The target is a transglycosylase SLT domain-containing protein from Candidatus Sungbacteria, possibly just one domain of it: MDVKEFAERTAREAGLRPDLIQNLIRCESEWKLDAKGDNGASYGILQFKAPTFALFSKKYGLEDLEIENPYHQIELASLMIRDGYIIHWKNCGKKLGLIK

The starting binder is an antibody Fv: VH: QVQLQQSGAELVKPGASVKLSCKASGYTRYIPPAYWVKQRPGQGLEWIGEIDPRDGETNFNEKFKSKATLTVDKSSSTAYMQLSSLTSEDSAVYYCTRTLTFHYWGQGTLVTVSA VL: DIQMTQSPASLSVSVGETVTITCRASENIENKLAWYQQKQGKSPQLLVYAALLLPDGVPSRFSGSGSGTQYSLKINSLQSEDFGSYYCQHVDDDPSTFGGGTKLEIK

In silico complex, binder last:
Amino acid sequence: MDVKEFAERTAREAGLRPDLIQNLIRCESEWKLDAKGDNGASYGILQFKAPTFALFSKKYGLEDLEIENPYHQIELASLMIRDGYIIHWKNCGKKLGLIK
Amino acid sequence: QVQLQQSGAELVKPGASVKLSCKASGYTRYIPPAYWVKQRPGQGLEWIGEIDPRDGETNFNEKFKSKATLTVDKSSSTAYMQLSSLTSEDSAVYYCTRTLTFHYWGQGTLVTVSA
Amino acid sequence: DIQMTQSPASLSVSVGETVTITCRASENIENKLAWYQQKQGKSPQLLVYAALLLPDGVPSRFSGSGSGTQYSLKINSLQSEDFGSYYCQHVDDDPSTFGGGTKLEIK
Repeated sequence: MDVKEFAERTAREAGLRPDLIQNLIRCESEWKLDAKGDNGASYGILQFKAPTFALFSKKYGLEDLEIENPYHQIELASLMIRDGYIIHWKNCGKKLGLIK
Repeated sequence: QVQLQQSGAELVKPGASVKLSCKASGYTRYIPPAYWVKQRPGQGLEWIGEIDPRDGETNFNEKFKSKATLTVDKSSSTAYMQLSSLTSEDSAVYYCTRTLTFHYWGQGTLVTVSA
Repeated sequence: DIQMTQSPASLSVSVGETVTITCRASENIENKLAWYQQKQGKSPQLLVYAALLLPDGVPSRFSGSGSGTQYSLKINSLQSEDFGSYYCQHVDDDPSTFGGGTKLEIK
């Protein structure tokens, strides 16, 4: 499944607006699967930091997730955003009107 | 689509117990905790407690800790709430919900406690 | 425990008007706030989560705002299907609390 299509489907399944995750991905990485930001501290399509990715993977019982996998980043982000943890994307969240 | 199906209405006598069920469908990989909410006629919403289906861990509003017992059947994705020592104060609609921010609600179960 | 003070308790308005309902928390809740709509005889439905976010299927005439201890739900151009009760909720991993509710009635 195409990554863009997966982001839309995953958002719908989590009850989010269909384009929410796609817009966040575009802002964070412009769809670059191996993007590195914050001097290497942030990785991938949704710019996860490794400690954050590990913490929330454990929270959801999904410890088999790998930060290098863009589909896993989308899955984890959908759960985090659904539960109100959008603050982990503060800069893009503000640009997109998701955070004040 | 995620759906929560609750058990049917209950008419019970004071002092009895009742066990309400809430079956979840449409989840695949992660099944979120179940939450229970009480609403008395013409009144607002009260949070009762939660249960995590993965390990059965519970957390309660202290007001309901001696009133409600929460359990889960992981294989059927069904959460249960037993209400004990029923009084007229327990006459209410009881909702189950899923996810921390209550994205999904069951249809509610009316419990009527009548002498 | 965090207390949620919701106002007004009831409101009588006409179709087409703009409505604002407010919710005040007893301390900073860091946008961990949800809004629910409950139509007569129905289950509550999520309108807003994380203070600002609308789930799929919620009309854009609904919007959430606020931060810290002060939050609002706004309904632009009220429709006949919008009448009912509205509740705010402080959302956390611990026991959460609901506001007292606002009943929105046809004038």

Binder residues carry H: for the heavy chain or L: for the light chain, and target residues have no prefix. Numbering runs sequentially along each chain, not by an antibody convention.

The site centers on the target's helical residues L79, R82 and D83. The heavy chain also reaches K59, Y60 and nearby acidic residues, while the light chain meets the G15–P18 loop and the C-terminal tail, L98–K100. All structures and binding effects here are computed, not measured, and may be mistaken.

## Trial 1: H:30, H:99 and H:100

The mutations are Y to R at position H:30, T to G at H:99 and L to K at H:100. The original residues pack against Y60 and L79, against R82, and against D83, respectively.

The variant scores far below the starting design, which remains the running best. No reliable binding pose emerges. Giving up three packing side chains while adding positive charge near R82 may be too costly.

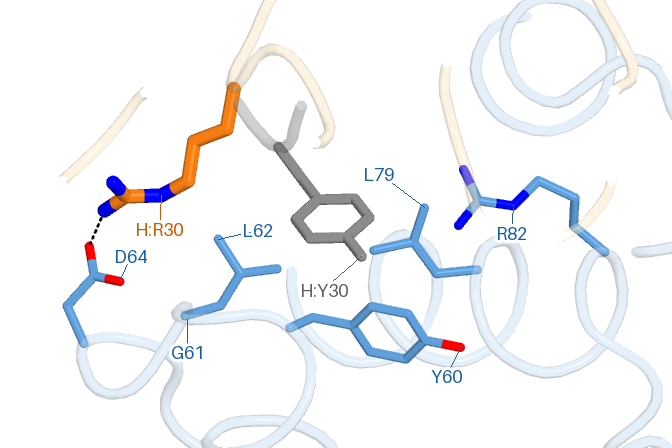
Y to R at H:30 near Y60, L79 and R82, with the old side chain gray, the new one orange and target residues blue. Each close-up shows one of several predicted models, with close polar atoms joined by dashes; the description keeps to bonds found in a majority of the models.

## Trial 2: H:30 and H:101

Here Y becomes W at position H:30, beside Y60 and L79, and T becomes R at H:101, where threonine touches D83 and hydrogen-bonds to the R82 backbone.

Predicted binding is far worse, and the complex cannot be placed with confidence. Both replacements are larger, so crowding is plausible.

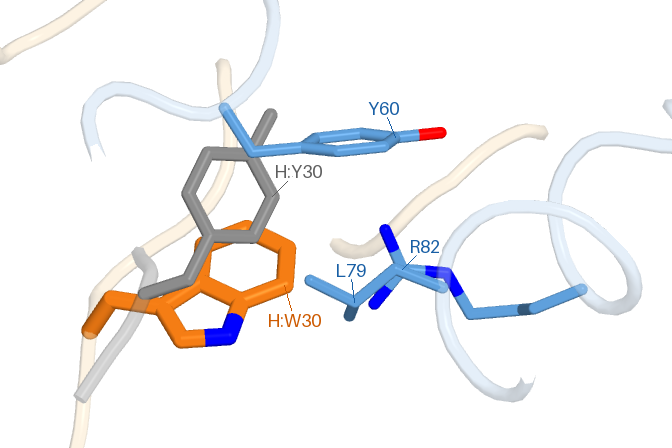
Y to W at H:30, overlaid on the earlier pose, with Y60, L79 and R82.

## Trial 3: H:54 and L:51

R changes to K at position H:54 in CDR-H2, and A to V at L:51 in CDR-L2. The arginine lies against Y60 and hydrogen-bonds to the backbone of K59 and Y60; the alanine has no lasting target contact.

This pair is predicted to bind better and becomes the running best. Yet H:K54 only grazes K58, K59 and G61, L:V51 stays off the target, and L:Y49 loses L16. The contacts do not explain the gain.

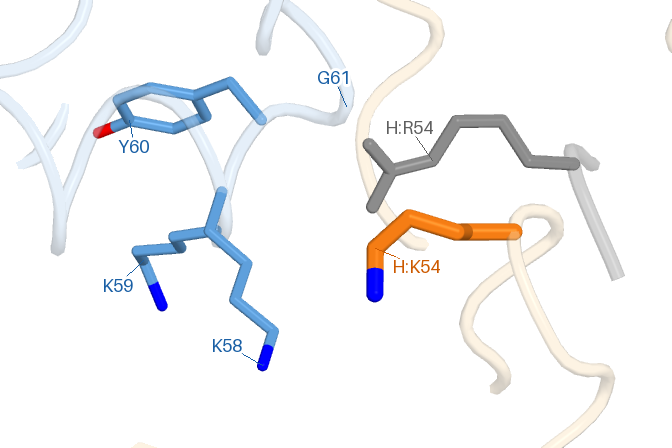
R to K at H:54, with K58, K59, Y60 and G61.

## Trial 4: H:54 and H:99

K returns to R at position H:54, where lysine skims the target. T changes to G at H:99 in CDR-H3, where threonine rests on R82.

The result scores below the running best. Arginine recovers its backbone hydrogen bonds and L:Y49 regains L16, but glycine makes no stable contact and H:T101 stops packing on D83. A looser CDR-H3 may contribute, though the arginine could also be responsible.

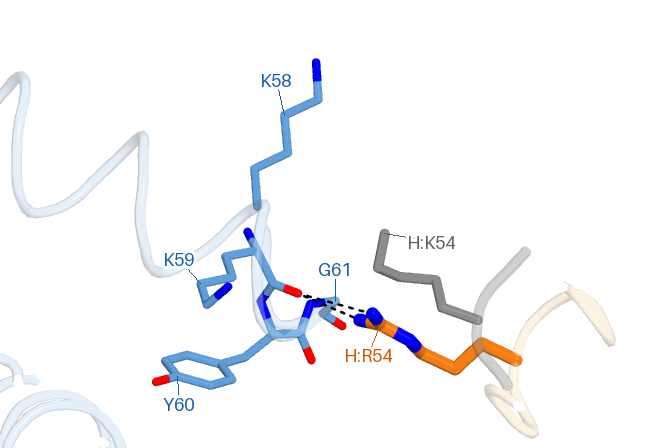
K to R at H:54, beside K58, K59, Y60 and G61.

## Trial 5: H:99 and L:56

T becomes E at position H:99, against R82, and D becomes W at L:56. The aspartate touches P18 and shares a backbone-to-backbone hydrogen bond with G15.

Predicted binding improves, and both mutations enter the running best. H:E99 forms a salt bridge with R82, despite sitting near the like charge of D83. L:W56 keeps the G15 bond and spreads across L16, R17 and P18. L:Y49 gains G84, while L:L54 and L:V58 lose R17 and H:T101 loses its packing on D83. Charge pairing and broader nonpolar burial could each account for the gain.

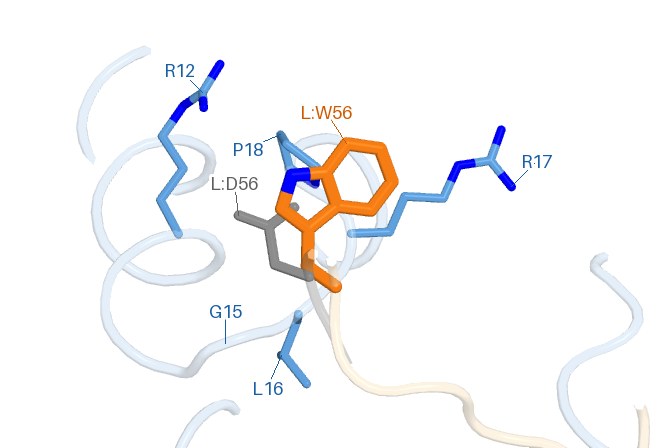
D to W at L:56, with R12 and the G15–P18 loop.

## Trial 6: H:29, H:100 and L:52

The mutations are R to N at position H:29, L to E at H:100 and L to V at L:52. H:R29 touches L62 and forms salt bridges with D64 and E75. H:L100 lies on D83 and Y85, and L:L52 on L98, I99 and K100.

The design scores far below the running best, with no dependable pose. Asparagine cannot form salt bridges, glutamate may repel D83, and valine has less reach; any of these could matter.

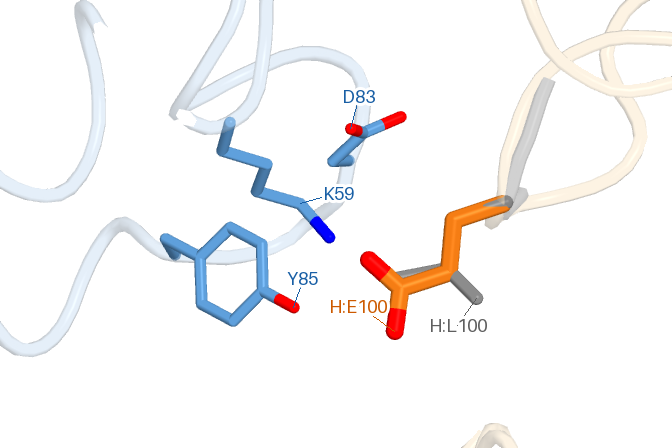
L to E at H:100, overlaid on the earlier pose, with K59, D83 and Y85.

## Trial 7: H:99 and L:93

E changes to Y at position H:99, and D to E at L:93 in CDR-L3. The old residues form salt bridges with R82 and K59, respectively.

This variant is predicted to bind far worse. Tyrosine packs against R82 and hydrogen-bonds to it, while L:E93 keeps the K59 bridge and adds a hydrogen bond to Y85. Elsewhere, packing on D83 returns, but contacts with G84 and L16 are lost. The missing charge pair with R82 is a likely cost, which the new hydrogen bonds apparently do not offset.

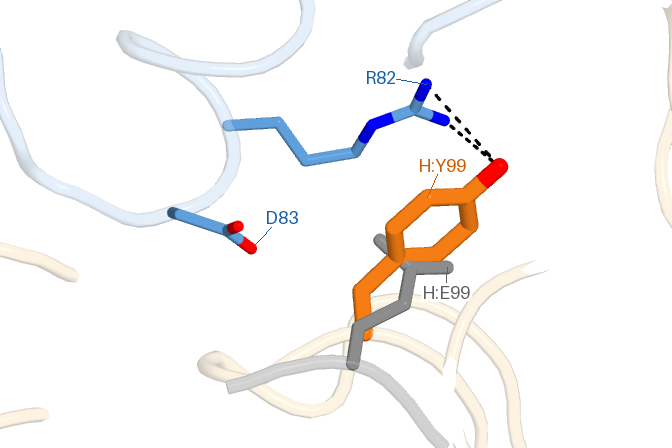
E to Y at H:99, with R82 and D83.

## Trial 8: H:100 and L:52

L becomes I at position H:100, which contacts D83 and Y85, and L becomes F at L:52, which contacts L98, I99 and K100.

The pair scores far below the running best. Isoleucine retains only D83, phenylalanine retains only K100, and neighboring L:L53 loses I86. Both replacements are hydrophobic, which suggests that shape matters as well as polarity.

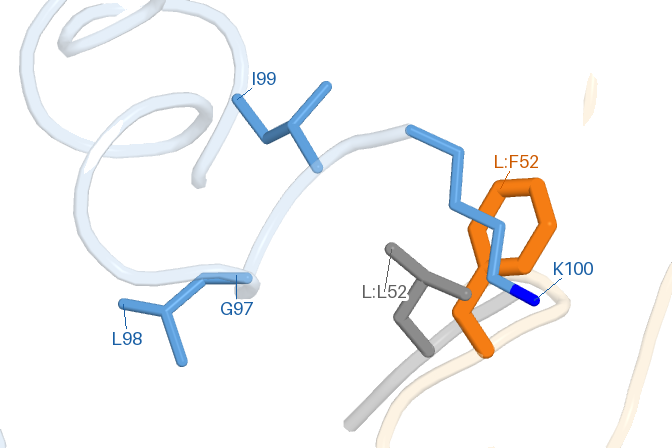
L to F at L:52, beside G97, L98, I99 and K100.

## Trial 9: H:99, H:100 and H:103

Three CDR-H3 residues change: E to Y at position H:99, L to R at H:100 and H to V at H:103. The glutamate pairs with R82, the leucine touches D83 and Y85, and the histidine packs on R82 and hydrogen-bonds to its backbone.

Binding is predicted to be far worse. Tyrosine and valine still touch R82, but the salt bridge and hydrogen bond are gone. H:R100 touches D83 without a salt bridge and approaches the positive K59. Packing alone probably cannot replace the polar hold on R82.

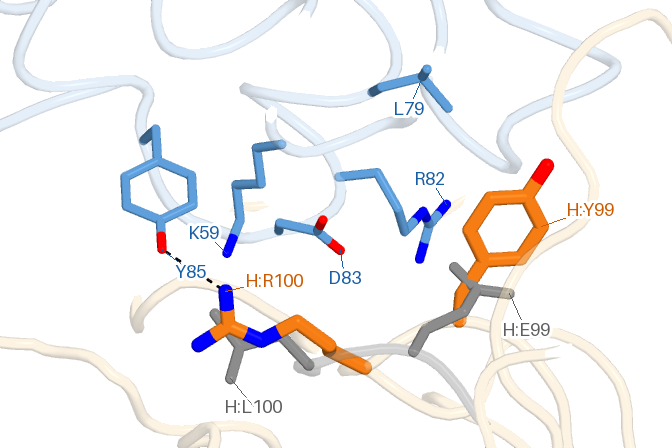
L to R at H:100 and E to Y at H:99, with K59, R82, D83 and Y85.

## Trial 10: H:103 and H:104

H changes to D at position H:103, and Y to W at H:104. Both old rings rest against R82, and the histidine also hydrogen-bonds to its backbone.

The variant falls far below the running best in score, and its pose is uncertain. An acid near arginine looks attractive, but aspartate may fail to reproduce histidine's backbone bond, and tryptophan may crowd the site.

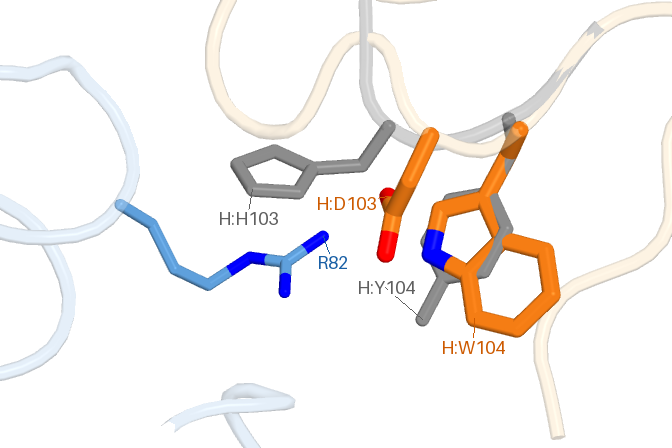
Y to W at H:104 and H to D at H:103, overlaid on the earlier pose near R82.

## Trial 11: H:100 and L:49

L becomes F at position H:100, next to D83 and Y85. Y becomes F at L:49, a framework position that packs on R82 and G84.

Predicted binding is about unchanged, and neither mutation is carried forward. H:F100 loses Y85 but still touches D83 and adds a hydrogen bond to it through its own backbone. L:F49 keeps R82 and trades G84 for L16. Gains and losses may simply cancel.

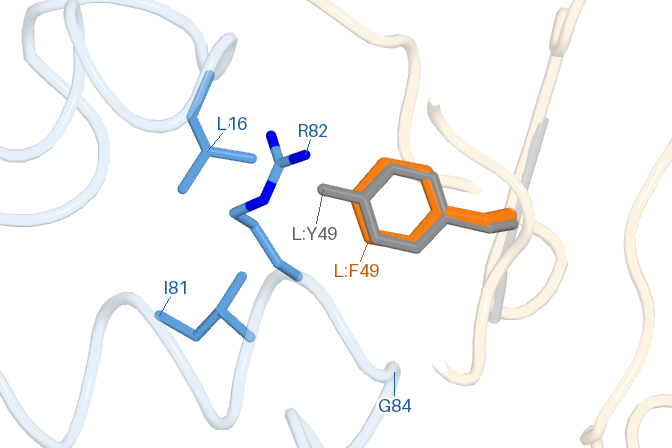
Y to F at L:49, with L16, I81, R82 and G84.

## Trial 12: H:29 and H:101

R changes to V at position H:29, which touches L62 and pairs with D64 and E75. T changes to N at H:101, which hydrogen-bonds to the backbone of R82 and D83.

The design is predicted to bind far worse and yields no trustworthy pose. As in trial 6, the acidic patch loses its partner, a plausible cause, although asparagine may also disturb the backbone bonds.

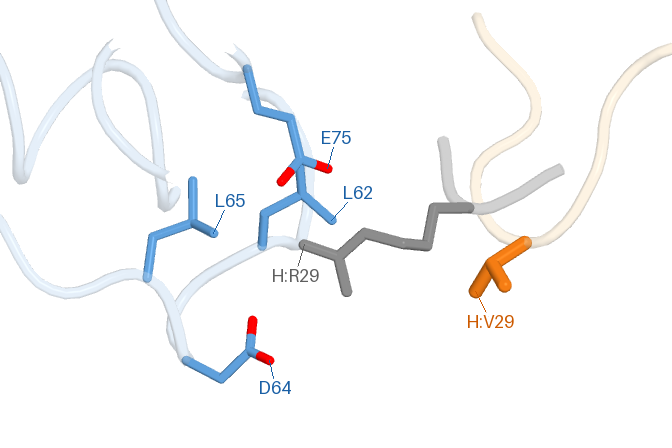
R to V at H:29, overlaid on the earlier pose, with L62, D64, L65 and E75.

## Trial 13: L:49 and L:53

Y becomes L at position L:49, against R82 and G84, and L becomes W at L:53, against I86 and L98.

This scores far below the running best, with no well-defined complex. Leucine lacks a flat ring to lay against R82, and tryptophan may be too large for its hydrophobic spot.

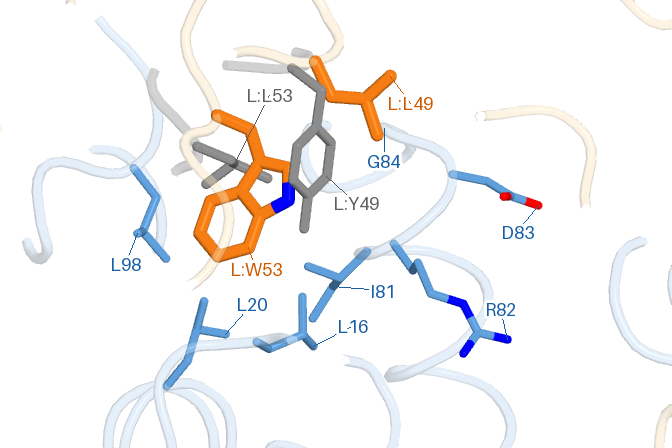
L to W at L:53 and Y to L at L:49, with L16, R82, G84 and L98.

## Trial 14: H:34, H:104 and L:49

The mutations are A to S at position H:34, Y to Q at H:104 and Y to F at L:49. The alanine has no consistent target contact. Both tyrosines pack on R82, and L:Y49 also touches G84.

The variant is predicted to bind better and takes over as the running best. L:F49 now spans L16, R82 and G84, and H:T101 packs on D83 again. H:S34 stays off the target, and H:Q104 only brushes R82. Dropping the hydroxyl may help the L:49 ring settle near L16, but trial 11 includes that mutation without a net gain, so the credit stays shared.

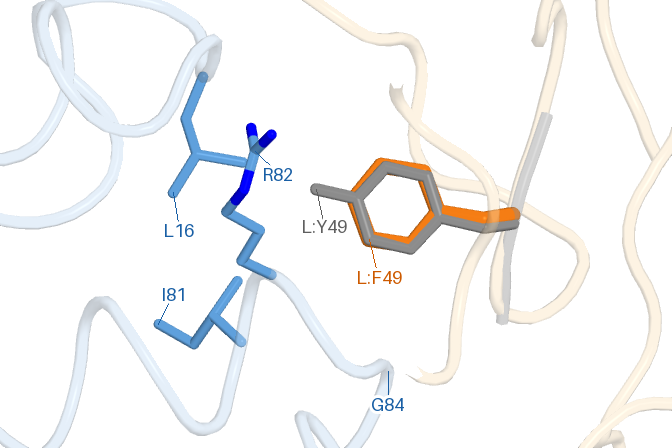
Y to F at L:49, among L16, I81, R82 and G84.

## Trial 15: H:103, L:49 and L:52

H changes to Q at position H:103, F to Y at L:49 and L to F at L:52. The histidine packs on R82 and bonds to its backbone, L:F49 covers L16, R82 and G84, and the leucine meets L98, I99 and K100.

Predicted binding is far worse, and no convincing pose is found. Tyrosine at L:49 is compatible with earlier complexes, so suspicion falls more on the other two mutations, at positions also altered in trials 8, 9 and 10.

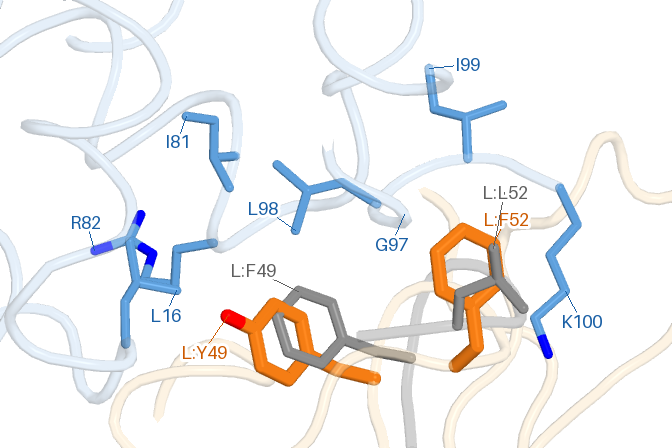
L to F at L:52 and F to Y at L:49, with L16, R82 and G97–K100.

## What the target wants

The best design overall comes from trial 14: VH: QVQLQQSGAELVKPGASVKLSCKASGYTRYIPPSYWVKQRPGQGLEWIGEIDPKDGETNFNEKFKSKATLTVDKSSSTAYMQLSSLTSEDSAVYYCTRELTFHQWGQGTLVTVSA VL: DIQMTQSPASLSVSVGETVTITCRASENIENKLAWYQQKQGKSPQLLVFAVLLLPWGVPSRFSGSGSGTQYSLKINSLQSEDFGSYYCQHVDDDPSTFGGGTKLEIK

It carries H:S34, H:K54, H:E99, H:Q104, L:F49, L:V51 and L:W56. It scores far above the starting design, and its interface is modelled with confidence.

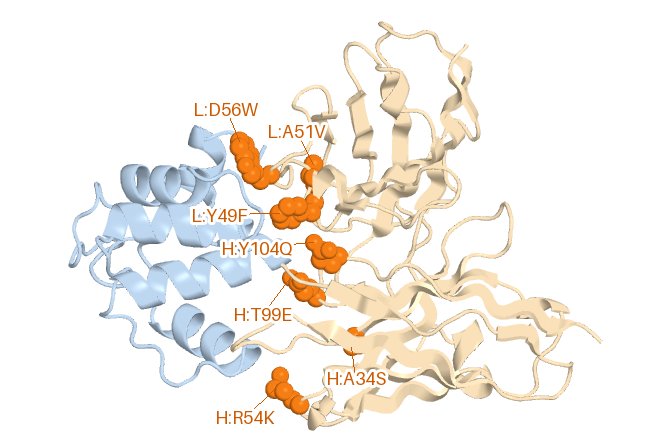
The final complex, with the target pale blue, the binder pale orange and side chains that differ from the start as orange spheres.

Mutations always come in groups here, so each preference is an inference. Around R82 and D83, the predictions favor glutamate at H:99 for a salt bridge, with threonine at H:101 and histidine at H:103 bonding to the target backbone. They favor a nonpolar side chain at H:100, leucine or perhaps phenylalanine, and an aromatic ring at L:49.

Farther out, they favor arginine at H:29 for D64 and E75, tyrosine at H:30 for Y60 and L79, and lysine at H:54, which in the final model hydrogen-bonds to the K59 backbone. Tryptophan at L:56 suits the L16–P18 surface, and leucines at L:52 and L:53 suit the C-terminal tail and I86.

The predictions argue against either charge at H:100, glycine or tyrosine at H:99, replacing H:R29 or H:H103, and larger side chains at H:30, H:101, L:52 or L:53.